# Binding a Lysine-Rich Helix: An Antibody on Ribosomal Protein L22

The target is 50S ribosomal protein L22 from Candidatus Berkelbacteria, a protein of the large ribosomal subunit. The sequence shown may be one domain of it.

Target sequence: MKTINITKRYAKIAPRKIRIVGYEIKYLTIEKAQRKLFLIKKYGARILEKMLSNGINILNEKNLEKNDFVISAIRADQGPALKRHIPRSRGRTSPLKKFQSHITIELSKK

The site is mostly helical. Arg16, Arg19, Ile20, Val21, Tyr23, Glu24, Ile25, Lys32, Arg35, Lys36 and Leu39 lie in helices, while Lys26, Tyr27, Leu28, Ile40 and Lys42 lie in loops. It therefore offers a good deal of positive charge, one acidic residue (Glu24), two tyrosines and some greasy patches.

The binder is an antibody Fv, a heavy chain (HC) paired with a light chain (LC). Residues are numbered sequentially along each chain, so the numbers may differ from standard antibody schemes.

Starting binder, HC then LC: VH: EVQLVESGGGLIQPGGSLRLSCVVSGFTVSNSLMSWIRQAPGKGLEWVSVIPDGGNINYADSVKGRFTISRDSSQNTLYLQMNSLRAEDTAVYYCARTLRIFGAWGQGTLVTVSS VL: DIQMTQSPSPLSASVGDRVTITCQASQDIVFDVNWYQQKPGKAPKLLIHDADDLYAGVPSRFSGSGSGTDFTFTISSLQPEDIATYYCQQHLLFRYTFGGGTKVEIK

This is the structural model for those sequences.
């Protein structure tokens, strides 16, 4: 087995917002990716940090060395939207959609 | 086998327009971070524009408002539409996949802007 | 925009010399620097990515180091085929800038 997938479903972030951060860490080693995510001041970085920590735990359970792996893919698929309302003039409200993402991080051996 | 082939360069007068093409094989242009980079004769490298697969398009300040990057996934081709060309736009134009560990570059196409 | 200041601008060295090229960023770019080699009439070639990671197939005499704002590219023992112009390039957050280049020549 040369590939480990980590998935988070229903993440409260739009797919585009995750993909921007994903480009910053794609093809990095896990160590370099963690260093970079720590410094990025975006909510998507916090989500990806947690997902990488879960990936490290999976590697440890399988007795695999994290230094043998790189981030080979980050995918963000659109999940169900959340609906909200915002106040408007004359006492009306208007709908606001909040997008969610199904995020996958793929770790592959060097 | 990864290949990038630029075309569309040539001689044009100031104020004119050209469209550059970069035909790609060996990977999918729509799933890649693609850039145009240029090099004036005898000068250094200058990044022009980038189009990511899911992020914002960016332009160098020197070309913003005049140049437009785009792609056609059905033809696996990257484009650079260059309008209002100036003498300082004279350069060899390279297309490249610029994601960090995929440093694939084309051979370049020469654009000369001269009266 | 992040400026990359590269030095020395031309560099002369003898075969076998240790060659050092530096690049300074105008702000903290973590480790987001690549190093390229360009020979006359050719497209650039990636040598080092992310400050210190050697690109596949690149000879081990090439190396990189640094983080933050100060970065170094080294050729441990200059070979005749290493005559070229070398560029650093920052790649933070979809806006890229190149250093001015260093032409390496044999003395």
């Amino acid at each position: 087995m040369k590939t480990i997938n980590i998935t988070k479903r229903y993440a409260k972030i739009a797919p585009r917002k995750i993909r921007i951060v994903g480009y910053e860490i794609k093809y990095l080693t896990i160590e370099k990716a963690q260093r970079k995510l720590f410094l990025i001041k975006k909510y998507g970085a916090r989500i990806l940090e947690k997902m990488l920590s879960n990936g490290i735990n999976i590697l440890n359970e399988k007795n695999l060395e994290k230094n043998d792996f790189v981030i080979s893919a980050i995918r963000a698929d659109q999940g169900p939207a959340l609906k909200r309302h915002i106040p408007r003039s004359r006492g009306r409200t208007s709908p606001l959609k909040k997008f969610q993402s199904h995020i996958t991080i793929e770790l592959s051996k060097k | 086998e990864v290949q990038l082939v630029e075309s569309g360069g040539g001689l044009i007068q100031p104020g004119g327009s050209l469209r550059l093409s970069c035909v790609v094989s060996g990977f999918t242009v729509s799933n890649s971070l693609m850039s145009w980079i240029r090099q004036a004769p005898g000068k250094g490298l200058e990044w022009v524009s980038v189009i990511p697969d899911g992020g914002n398009i960016n332009y160098a300040d020197s070309v913003k408002g005049r140049f437009t990057i785009s792609r056609d996934s059905s033809q696996n081709t990257l484009y650079l539409q260059m309008n209002s060309l100036r003498a300082e736009d004279t350069a060899v134009y390279y297309c490249a996949r610029t994601l960090r560990i995929f440093g694939a570059w084309g051979q370049g196409t020469l654009v000369t802007v001269s009266s | 925009d992040i400026q990359m200041t590269q030095s020395p601008s031309p560099l002369s060295a003898s075969v076998g010399d240790r060659v050092t090229i530096t690049c300074q960023a105008s702000q903290d770019i973590v480790f987001d620097v690549n190093w390229y080699q360009q020979k006359p009439g050719k497209a650039p070639k990636l040598l080092i990515h992310d400050a210190d990671d050697l690109y596949a197939g690149v000879p081990s005499r090439f190396s990189g180091s640094g983080s933050g704002t100060d970065f170094t590219f080294t050729i441990s023992s200059l070979q005749p085929e290493d005559i070229a112009t070398y560029y650093c390039q920052q790649h933070l957050l979809f806006r890229y800038t190149f250093g001015g280049g260093t032409k390496v020549e044999i003395k």

In the starting model, HC gathers around the target's Tyr23 and Tyr27. HC Leu33, Pro52, Asp53 and Leu99 all touch Tyr23, and the side chain of HC Arg100 hydrogen-bonds to the backbone of Tyr23, Glu24 and Lys26. LC covers the lysines: Asp32 pairs with Lys36, Asp52 and Asp53 pair with Lys32, and Phe31 lies across Leu28, Lys32, Arg35 and Lys36.

Structures and outcomes alike are computed, by a model that predicts each interface and judges it; nothing here is measured. Each mutant is compared with the incumbent, the best design so far.

## CDR-H2, then the light chain's acidic loops

Problem: HC Gly55, in CDR-H2, has no side chain and only grazes the target's Ile20. What does HC Gly55→Lys do?

Solution: Binding is predicted to stay about the same, and the incumbent is kept. Lys55 now lies against the target's Arg16, but HC Asp53 loses its backbone hydrogen bond to Tyr23, and HC Leu99 loses its packing on Tyr23 and Tyr27. A lysine beside an arginine brings two positive charges together, which may be why the extra reach earns nothing.

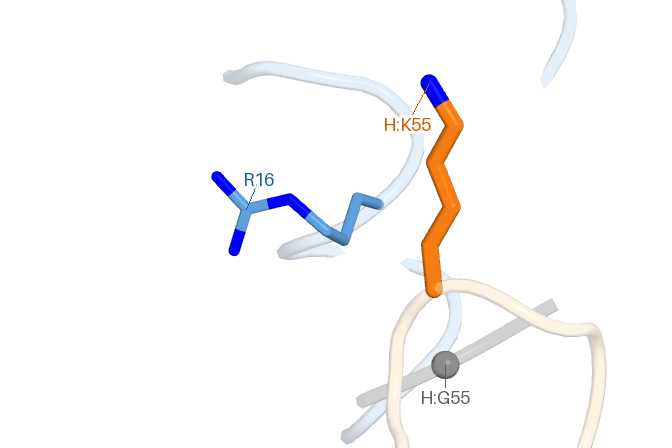
HC Gly55→Lys near the target's Arg16, with the old binder laid onto the new pose; the old side chain is gray, the new one orange and the target blue. The close-ups each come from a single predicted structure, whose polar contacts are dashed; only those that persist from model to model count as bonds in the text.

Problem: LC Asp32, in CDR-L1, forms a salt bridge with the target's Lys36 and packs on it, yet also sits close to Glu24, which carries the same negative charge. What follows from LC Asp32→Ser?

Solution: This change is predicted to improve binding, and the mutant becomes the incumbent. Ser32 hydrogen-bonds to Lys36 in place of the salt bridge, and LC Leu92 now packs on Leu39. The likely reason is that serine keeps a polar link to the lysine without setting a negative charge near Glu24.

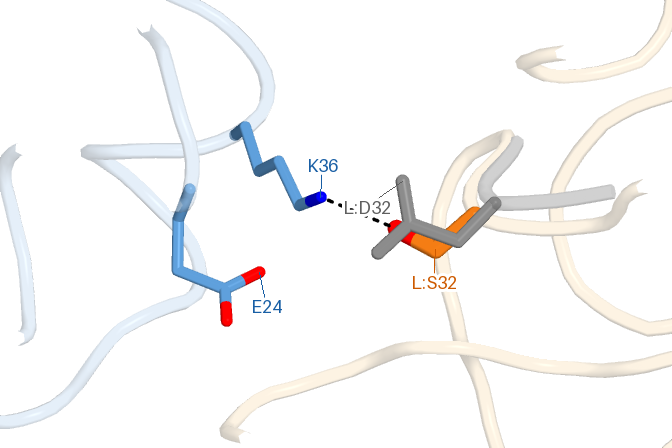
LC Asp32→Ser, with the target's Glu24 and Lys36.

Problem: LC Asp53, in CDR-L2, holds the target's Lys32 through a salt bridge. Glutamate has the same charge on a longer side chain. How does LC Asp53→Glu compare?

Solution: The mutant is predicted to bind about as well as the incumbent, which stays in place. Glu53 keeps the salt bridge with Lys32, though the neighboring LC Asp50 loses its backbone hydrogen bond to that lysine. With the charge pairing preserved, the added length seems to bring nothing new.

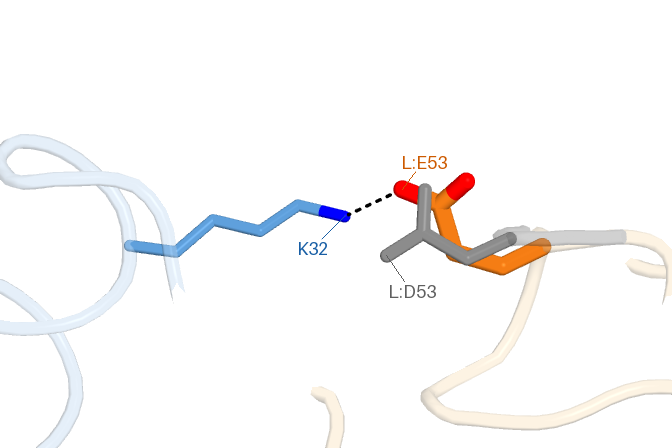
LC Asp53→Glu beside the target's Lys32.

## Heavy-chain loops over Tyr23

Problem: HC Asp53, in CDR-H2, packs on the target's Tyr23 and hydrogen-bonds to it through both side chain and backbone. What if a large aromatic takes its place, as in HC Asp53→Trp?

Solution: The change is predicted to impair binding, so the incumbent remains. Trp53 still packs on Tyr23 and hydrogen-bonds to it, but the backbone hydrogen bond is gone. So are HC Arg100's hydrogen bond to the backbone of Tyr23 and LC Leu93's packing on Lys42. Tryptophan's bulk probably unsettles the contacts around it.

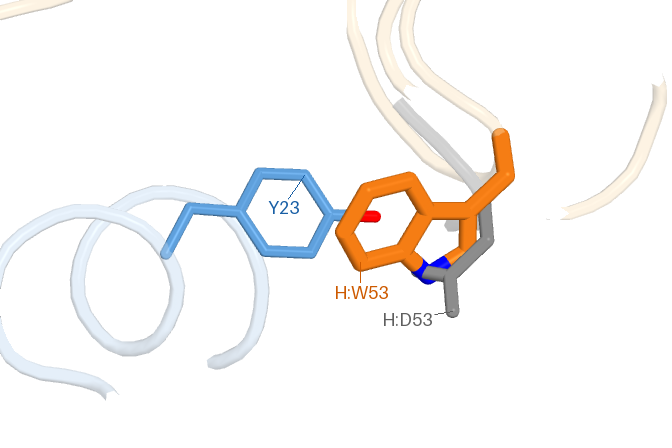
HC Asp53→Trp against the target's Tyr23.

Problem: HC Leu33, in CDR-H1, packs on the same Tyr23. Would another aromatic ring serve there, through HC Leu33→Tyr?

Solution: Predicted binding is impaired, and the incumbent holds. Tyr33 does pack on Tyr23, but elsewhere HC Asn56 loses its packing on Ile20 and LC Asp50 its backbone hydrogen bond to Lys32. Tyrosine is larger than leucine and carries a polar hydroxyl, so it may fit less easily into this spot.

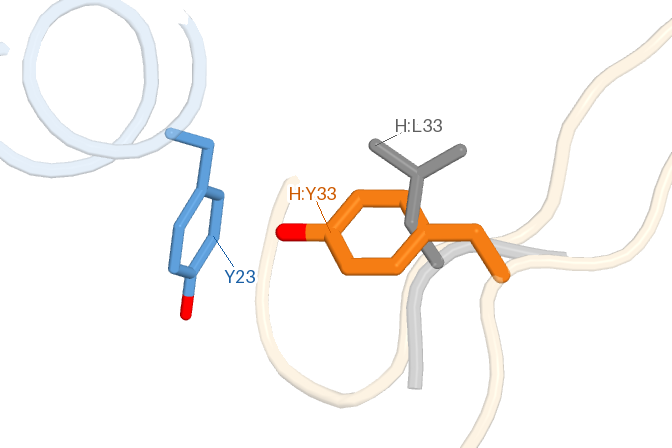
HC Leu33→Tyr against the target's Tyr23.

## CDR-L3 and CDR-L1 at the helix and its edge

Problem: LC Leu93, in CDR-L3, packs on the target's Glu24, Ile40 and Lys42, and its backbone hydrogen-bonds to Glu24. Valine is also hydrophobic, but shorter. What becomes of LC Leu93→Val?

Solution: The mutant is predicted to bind far worse, and the incumbent stays. The model no longer settles on a trustworthy placement for the complex, so there are no new contacts to read. Since valine is still greasy, the loss of size is the likelier culprit.

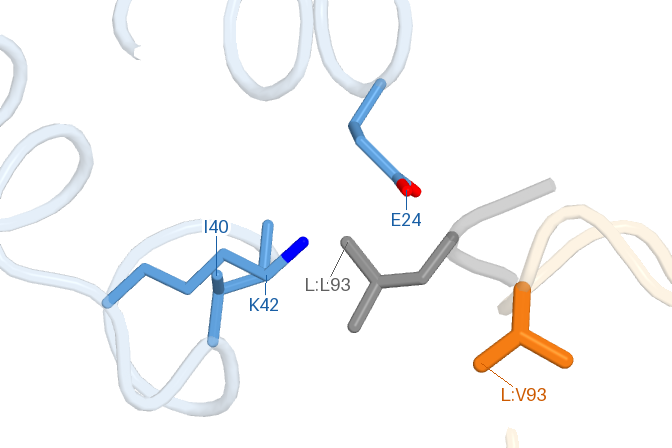
LC Leu93→Val, with the target's Glu24, Ile40 and Lys42.

Problem: LC Phe31, in CDR-L1, lies across the target's Leu28, Lys32, Arg35 and Lys36. Tyrosine keeps the ring and adds one hydroxyl. What does LC Phe31→Tyr do to the interface?

Solution: Binding is predicted to be strongly impaired, leaving the incumbent unchanged. Again the model gives no dependable placement, so the contacts cannot explain the result. The ring itself is retained, which points to the added polar hydroxyl as the probable trouble in a spot that phenylalanine fills by packing alone.

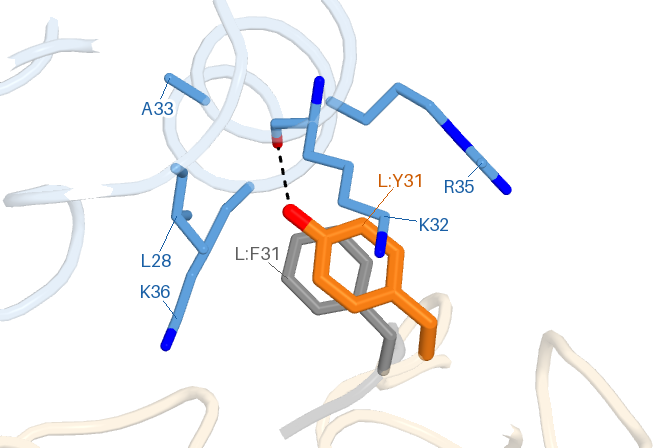
LC Phe31→Tyr, with the target's Leu28, Lys32, Ala33, Arg35 and Lys36.

Problem: Back to LC Leu93, which still packs on Glu24, Ile40 and Lys42 and still has its backbone hydrogen bond to Glu24. What if the side chain is both small and polar, as in LC Leu93→Ser?

Solution: A large loss of binding is predicted here too, and the incumbent survives. No reliable pose emerges, so Ser93 has no contacts to report. Serine and valine are both smaller than leucine, which fits the idea that this position needs leucine's reach.

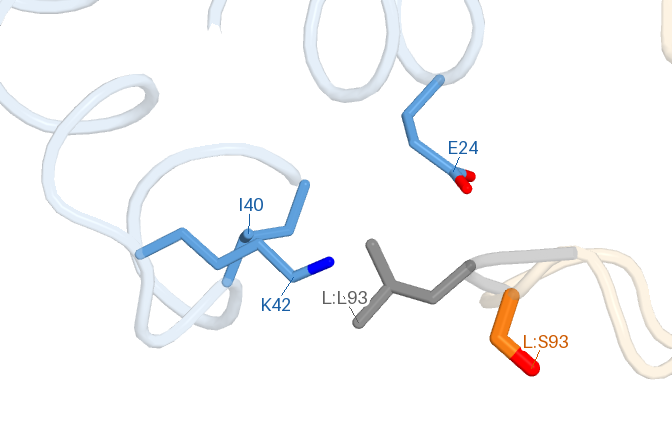
LC Leu93→Ser, with the target's Glu24, Ile40 and Lys42.

Problem: LC Phe94, next door in CDR-L3, packs on the target's Ile20 and Tyr23. Methionine is hydrophobic too, but flexible and without a ring. What does LC Phe94→Met change?

Solution: The mutant is predicted to improve binding and becomes the incumbent. Met94 keeps its packing on Tyr23 and gains a backbone hydrogen bond to Glu24, while its own contact with Ile20 and that of HC Asn56 are lost. A slimmer, more flexible side chain may let the loop sit closer to Glu24 while still covering the tyrosine.

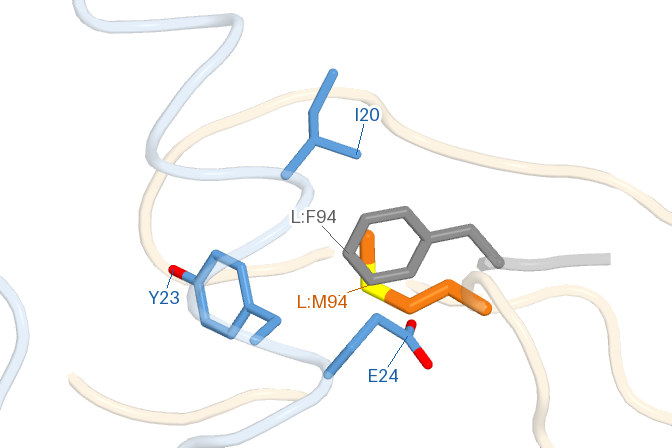
LC Phe94→Met, with the target's Ile20, Tyr23 and Glu24.

## CDR-H3 and a light-chain framework position

Problem: HC Phe102, in CDR-H3, packs on the target's Tyr27, ring against ring. Can a branched aliphatic side chain do the same job, through HC Phe102→Leu?

Solution: Binding is predicted to be impaired, and the incumbent is retained. Leu102 still packs on Tyr27, and HC Asn56 and LC Met94 both pick up Ile20, but HC Arg100 no longer packs on Tyr27. Leucine offers no aromatic surface to the tyrosine, and the gains at Ile20 do not appear to make up for that.

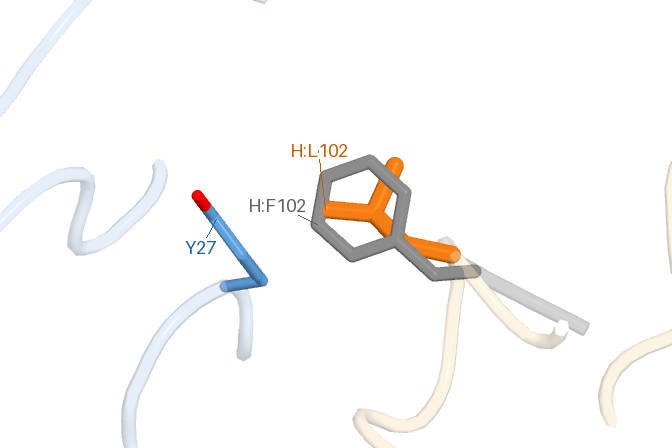
HC Phe102→Leu beside the target's Tyr27.

Problem: LC His49 belongs to the framework and has no steady contact with the target. Does a residue that touches nothing on the target matter? Consider LC His49→Trp.

Solution: It matters a great deal: the change is predicted to impair binding strongly, and the incumbent stays. Trp49 makes no steady target contact either, yet HC Asp53 loses its backbone hydrogen bond to Tyr23. HC Arg100 gives up its hydrogen bond to the backbone of Glu24 and its packing on Tyr27, gaining only packing on Glu24. The effect must be indirect, and tryptophan's bulk perhaps shifts the loops that do make contact.

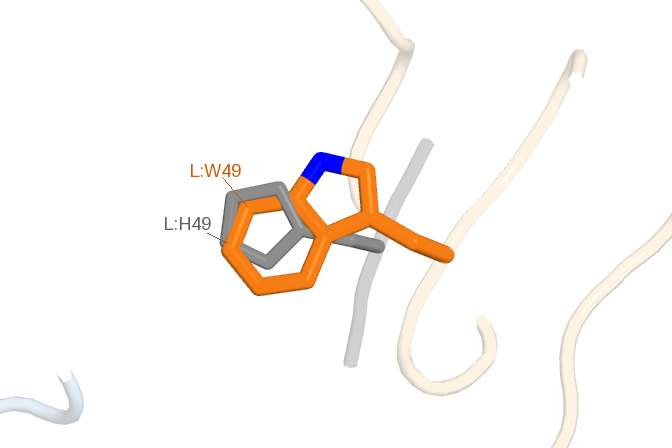
LC His49→Trp, with no target residue close enough to be drawn.

## CDR-L1 and CDR-L2 along the helix

Problem: LC Asp28, in CDR-L1, packs on the target's Leu39, an acidic side chain against a greasy one. What happens when the charge goes but the shape is nearly kept, as in LC Asp28→Asn?

Solution: Predicted binding is essentially unchanged, so the incumbent stays. Asn28 only skims Leu39. Neither the charge nor the packing seems to count for much here, which is plausible for a polar residue beside leucine.

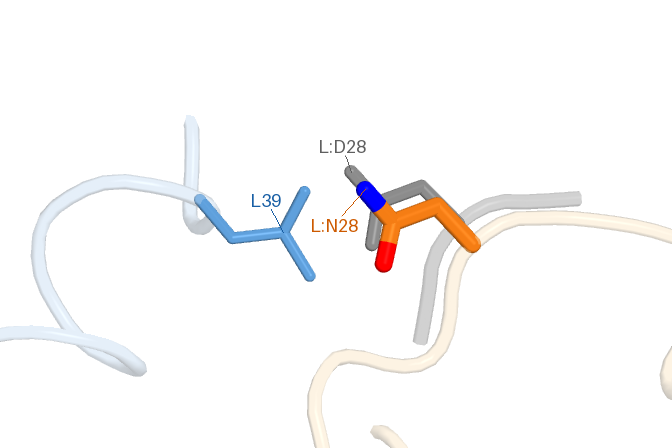
LC Asp28→Asn near the target's Leu39.

Problem: The same Asp28 still packs on Leu39 in the incumbent. What does a smaller polar residue do there, with LC Asp28→Ser?

Solution: This mutant is predicted to improve binding, and it is the new incumbent. Ser28 itself has no steady contact with the target; the changes appear elsewhere. HC Asp53 trades its backbone hydrogen bond to Tyr23 for a salt bridge with Lys26, the backbone of HC Gly54 hydrogen-bonds to Arg19, and the side chain of HC Asn56 hydrogen-bonds to the backbone of Arg16. Meanwhile LC Val30 loses Arg35 and LC Phe31 loses Leu28. Asparagine also removes the charge without this benefit, so serine's smaller size may matter, but the contacts do not show how.

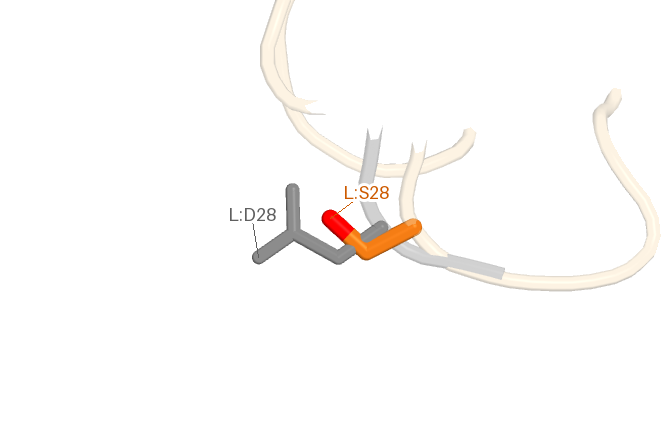
LC Asp28→Ser, with the old binder laid onto the new pose and no target residue close enough to be drawn.

Problem: LC Ser32, carried in the incumbent, now hydrogen-bonds to both Glu24 and Lys36 of the target. What does LC Ser32→Pro do to that arrangement?

Solution: Binding is predicted to be far worse, and the incumbent remains. Pro32 packs on Lys36 but makes neither hydrogen bond. HC Leu99 also loses Lys26, HC Arg100 loses Tyr27, and LC Phe31 loses Arg35. Proline's side chain cannot form hydrogen bonds, a likely handicap between two charged residues.

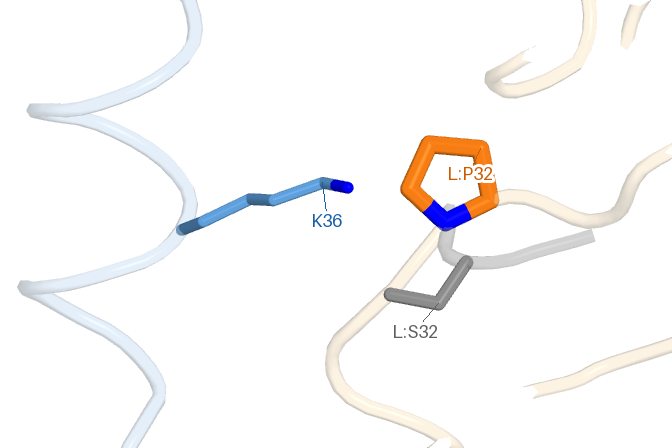
LC Ser32→Pro near the target's Lys36, with the old binder laid onto the new pose.

Problem: LC Asp53 both packs on the target's Lys32 and forms a salt bridge with it. The incumbent has changed since glutamate last stood here, so how does LC Asp53→Glu fare now?

Solution: This time the change is predicted to impair binding, and the incumbent is kept. Glu53 retains the salt bridge but not the packing on Lys32. HC Asp53 loses its salt bridge with Lys26, HC Gly54 its hydrogen bond to Arg19, and LC Ser32 its hydrogen bond to Glu24, although HC Asp53 regains its backbone hydrogen bond to Tyr23, LC Phe31 regains Leu28 and LC Leu93 packs on Glu24. The shorter acid seems the better fit against this lysine.

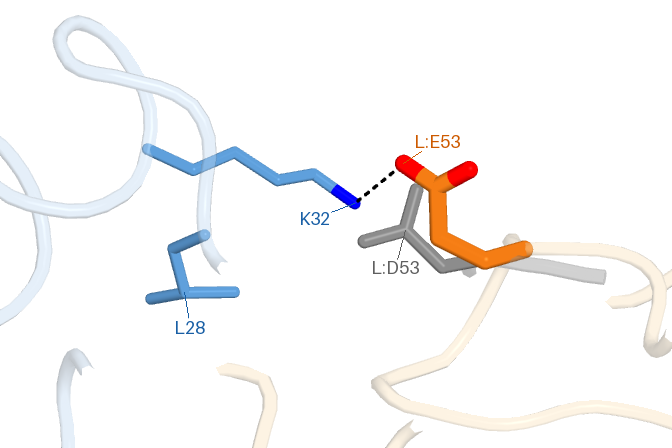
LC Asp53→Glu, with the target's Leu28 and Lys32.

Problem: LC Ser32 hydrogen-bonds to Glu24 and Lys36. What if the original acid returns, through LC Ser32→Asp?

Solution: The mutant is predicted to bind far worse, so the incumbent stands. Asp32 regains its salt bridge with Lys36 but again lies close to the like-charged Glu24. LC Asp50 loses its own salt bridge with Lys36, and HC Gly54 and HC Asn56 lose their hydrogen bonds to Arg19 and Arg16. Some contacts return, including LC Phe31 on Leu28, but they do not rescue the prediction. Repulsion from Glu24 is a reasonable explanation, and it agrees with the earlier change in the opposite direction.

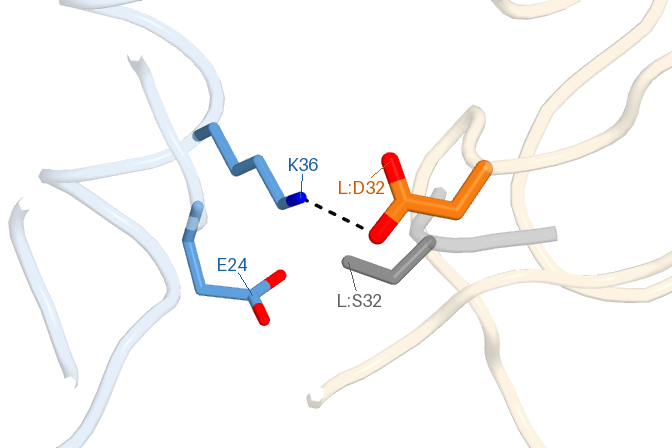
LC Ser32→Asp, with the target's Glu24 and Lys36.

## CDR-H2 and CDR-H1 once more

Problem: HC Pro52, in CDR-H2, packs on the target's Tyr23. How much of that side chain is needed? Try HC Pro52→Ala.

Solution: Binding is predicted to hold steady, and the incumbent is not replaced. Ala52 still packs on Tyr23, so a small nonpolar side chain appears to be enough here.

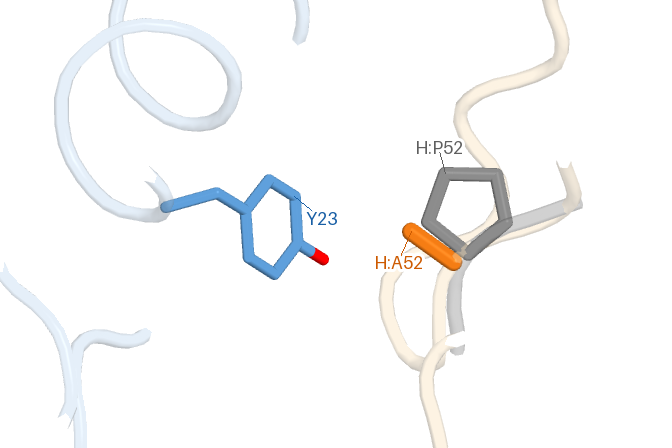
HC Pro52→Ala against the target's Tyr23.

Problem: HC Ser32, in CDR-H1, has no steady contact with the target. Does the larger polar side chain of HC Ser32→Asn find one?

Solution: It does not, and predicted binding is about the same, so the incumbent stays. Asn32 also lacks a steady target contact, which fits the flat result.

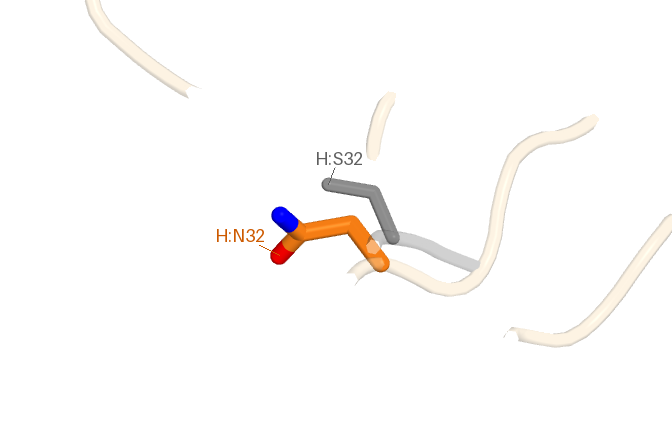
HC Ser32→Asn, with no target residue close enough to be drawn.

## The whole interface and what it asks for

The last incumbent is the overall best. It carries LC Asp32→Ser, LC Phe94→Met and LC Asp28→Ser, and is predicted to bind far better than the starting design.

Final binder, HC then LC: VH: EVQLVESGGGLIQPGGSLRLSCVVSGFTVSNSLMSWIRQAPGKGLEWVSVIPDGGNINYADSVKGRFTISRDSSQNTLYLQMNSLRAEDTAVYYCARTLRIFGAWGQGTLVTVSS VL: DIQMTQSPSPLSASVGDRVTITCQASQSIVFSVNWYQQKPGKAPKLLIHDADDLYAGVPSRFSGSGSGTDFTFTISSLQPEDIATYYCQQHLLMRYTFGGGTKVEIK

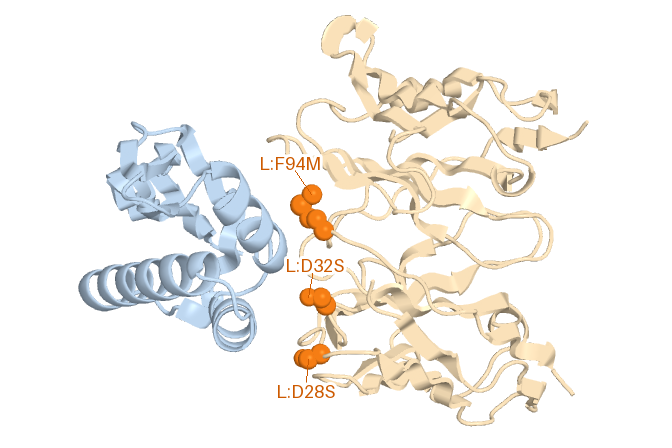
The whole final complex, target pale blue and binder pale orange, with the side chains that differ from the start as orange spheres.

What does this target want from a binder? Around Tyr23 and Tyr27, the predictions favor hydrophobic side chains of the right size. HC Leu33 is preferred to tyrosine, HC Phe102 to leucine, and LC Met94 to phenylalanine, whereas HC position 52 accepts proline or alanine. HC Asp53 is preferred to tryptophan and, in the final model, also pairs with Lys26.

The lysines call for acids, but only in the right places. LC Asp53 suits Lys32, and glutamate there is at best equal. LC position 32 lies between Lys36 and Glu24, where the predictions favor a small, neutral, hydrogen-bonding serine over both aspartate and proline.

LC Phe31 and LC Leu93 look the least forgiving: a mere added hydroxyl at the first, or a smaller side chain at the second, is predicted to cost a great deal. At LC position 28, serine is favored for reasons that remain unclear, while asparagine does no better than aspartate. HC positions 32 and 55 show no benefit from the larger side chains tried.

HC Arg100, HC Asn56, LC Asp50 and LC Asp52 also make polar contacts in the final model, but they are never changed here, so their importance is inferred from those contacts alone. The main things to avoid are negative charge beside Glu24, lost reach at LC Leu93, and bulk at LC His49, which is predicted to do harm without touching the target at all.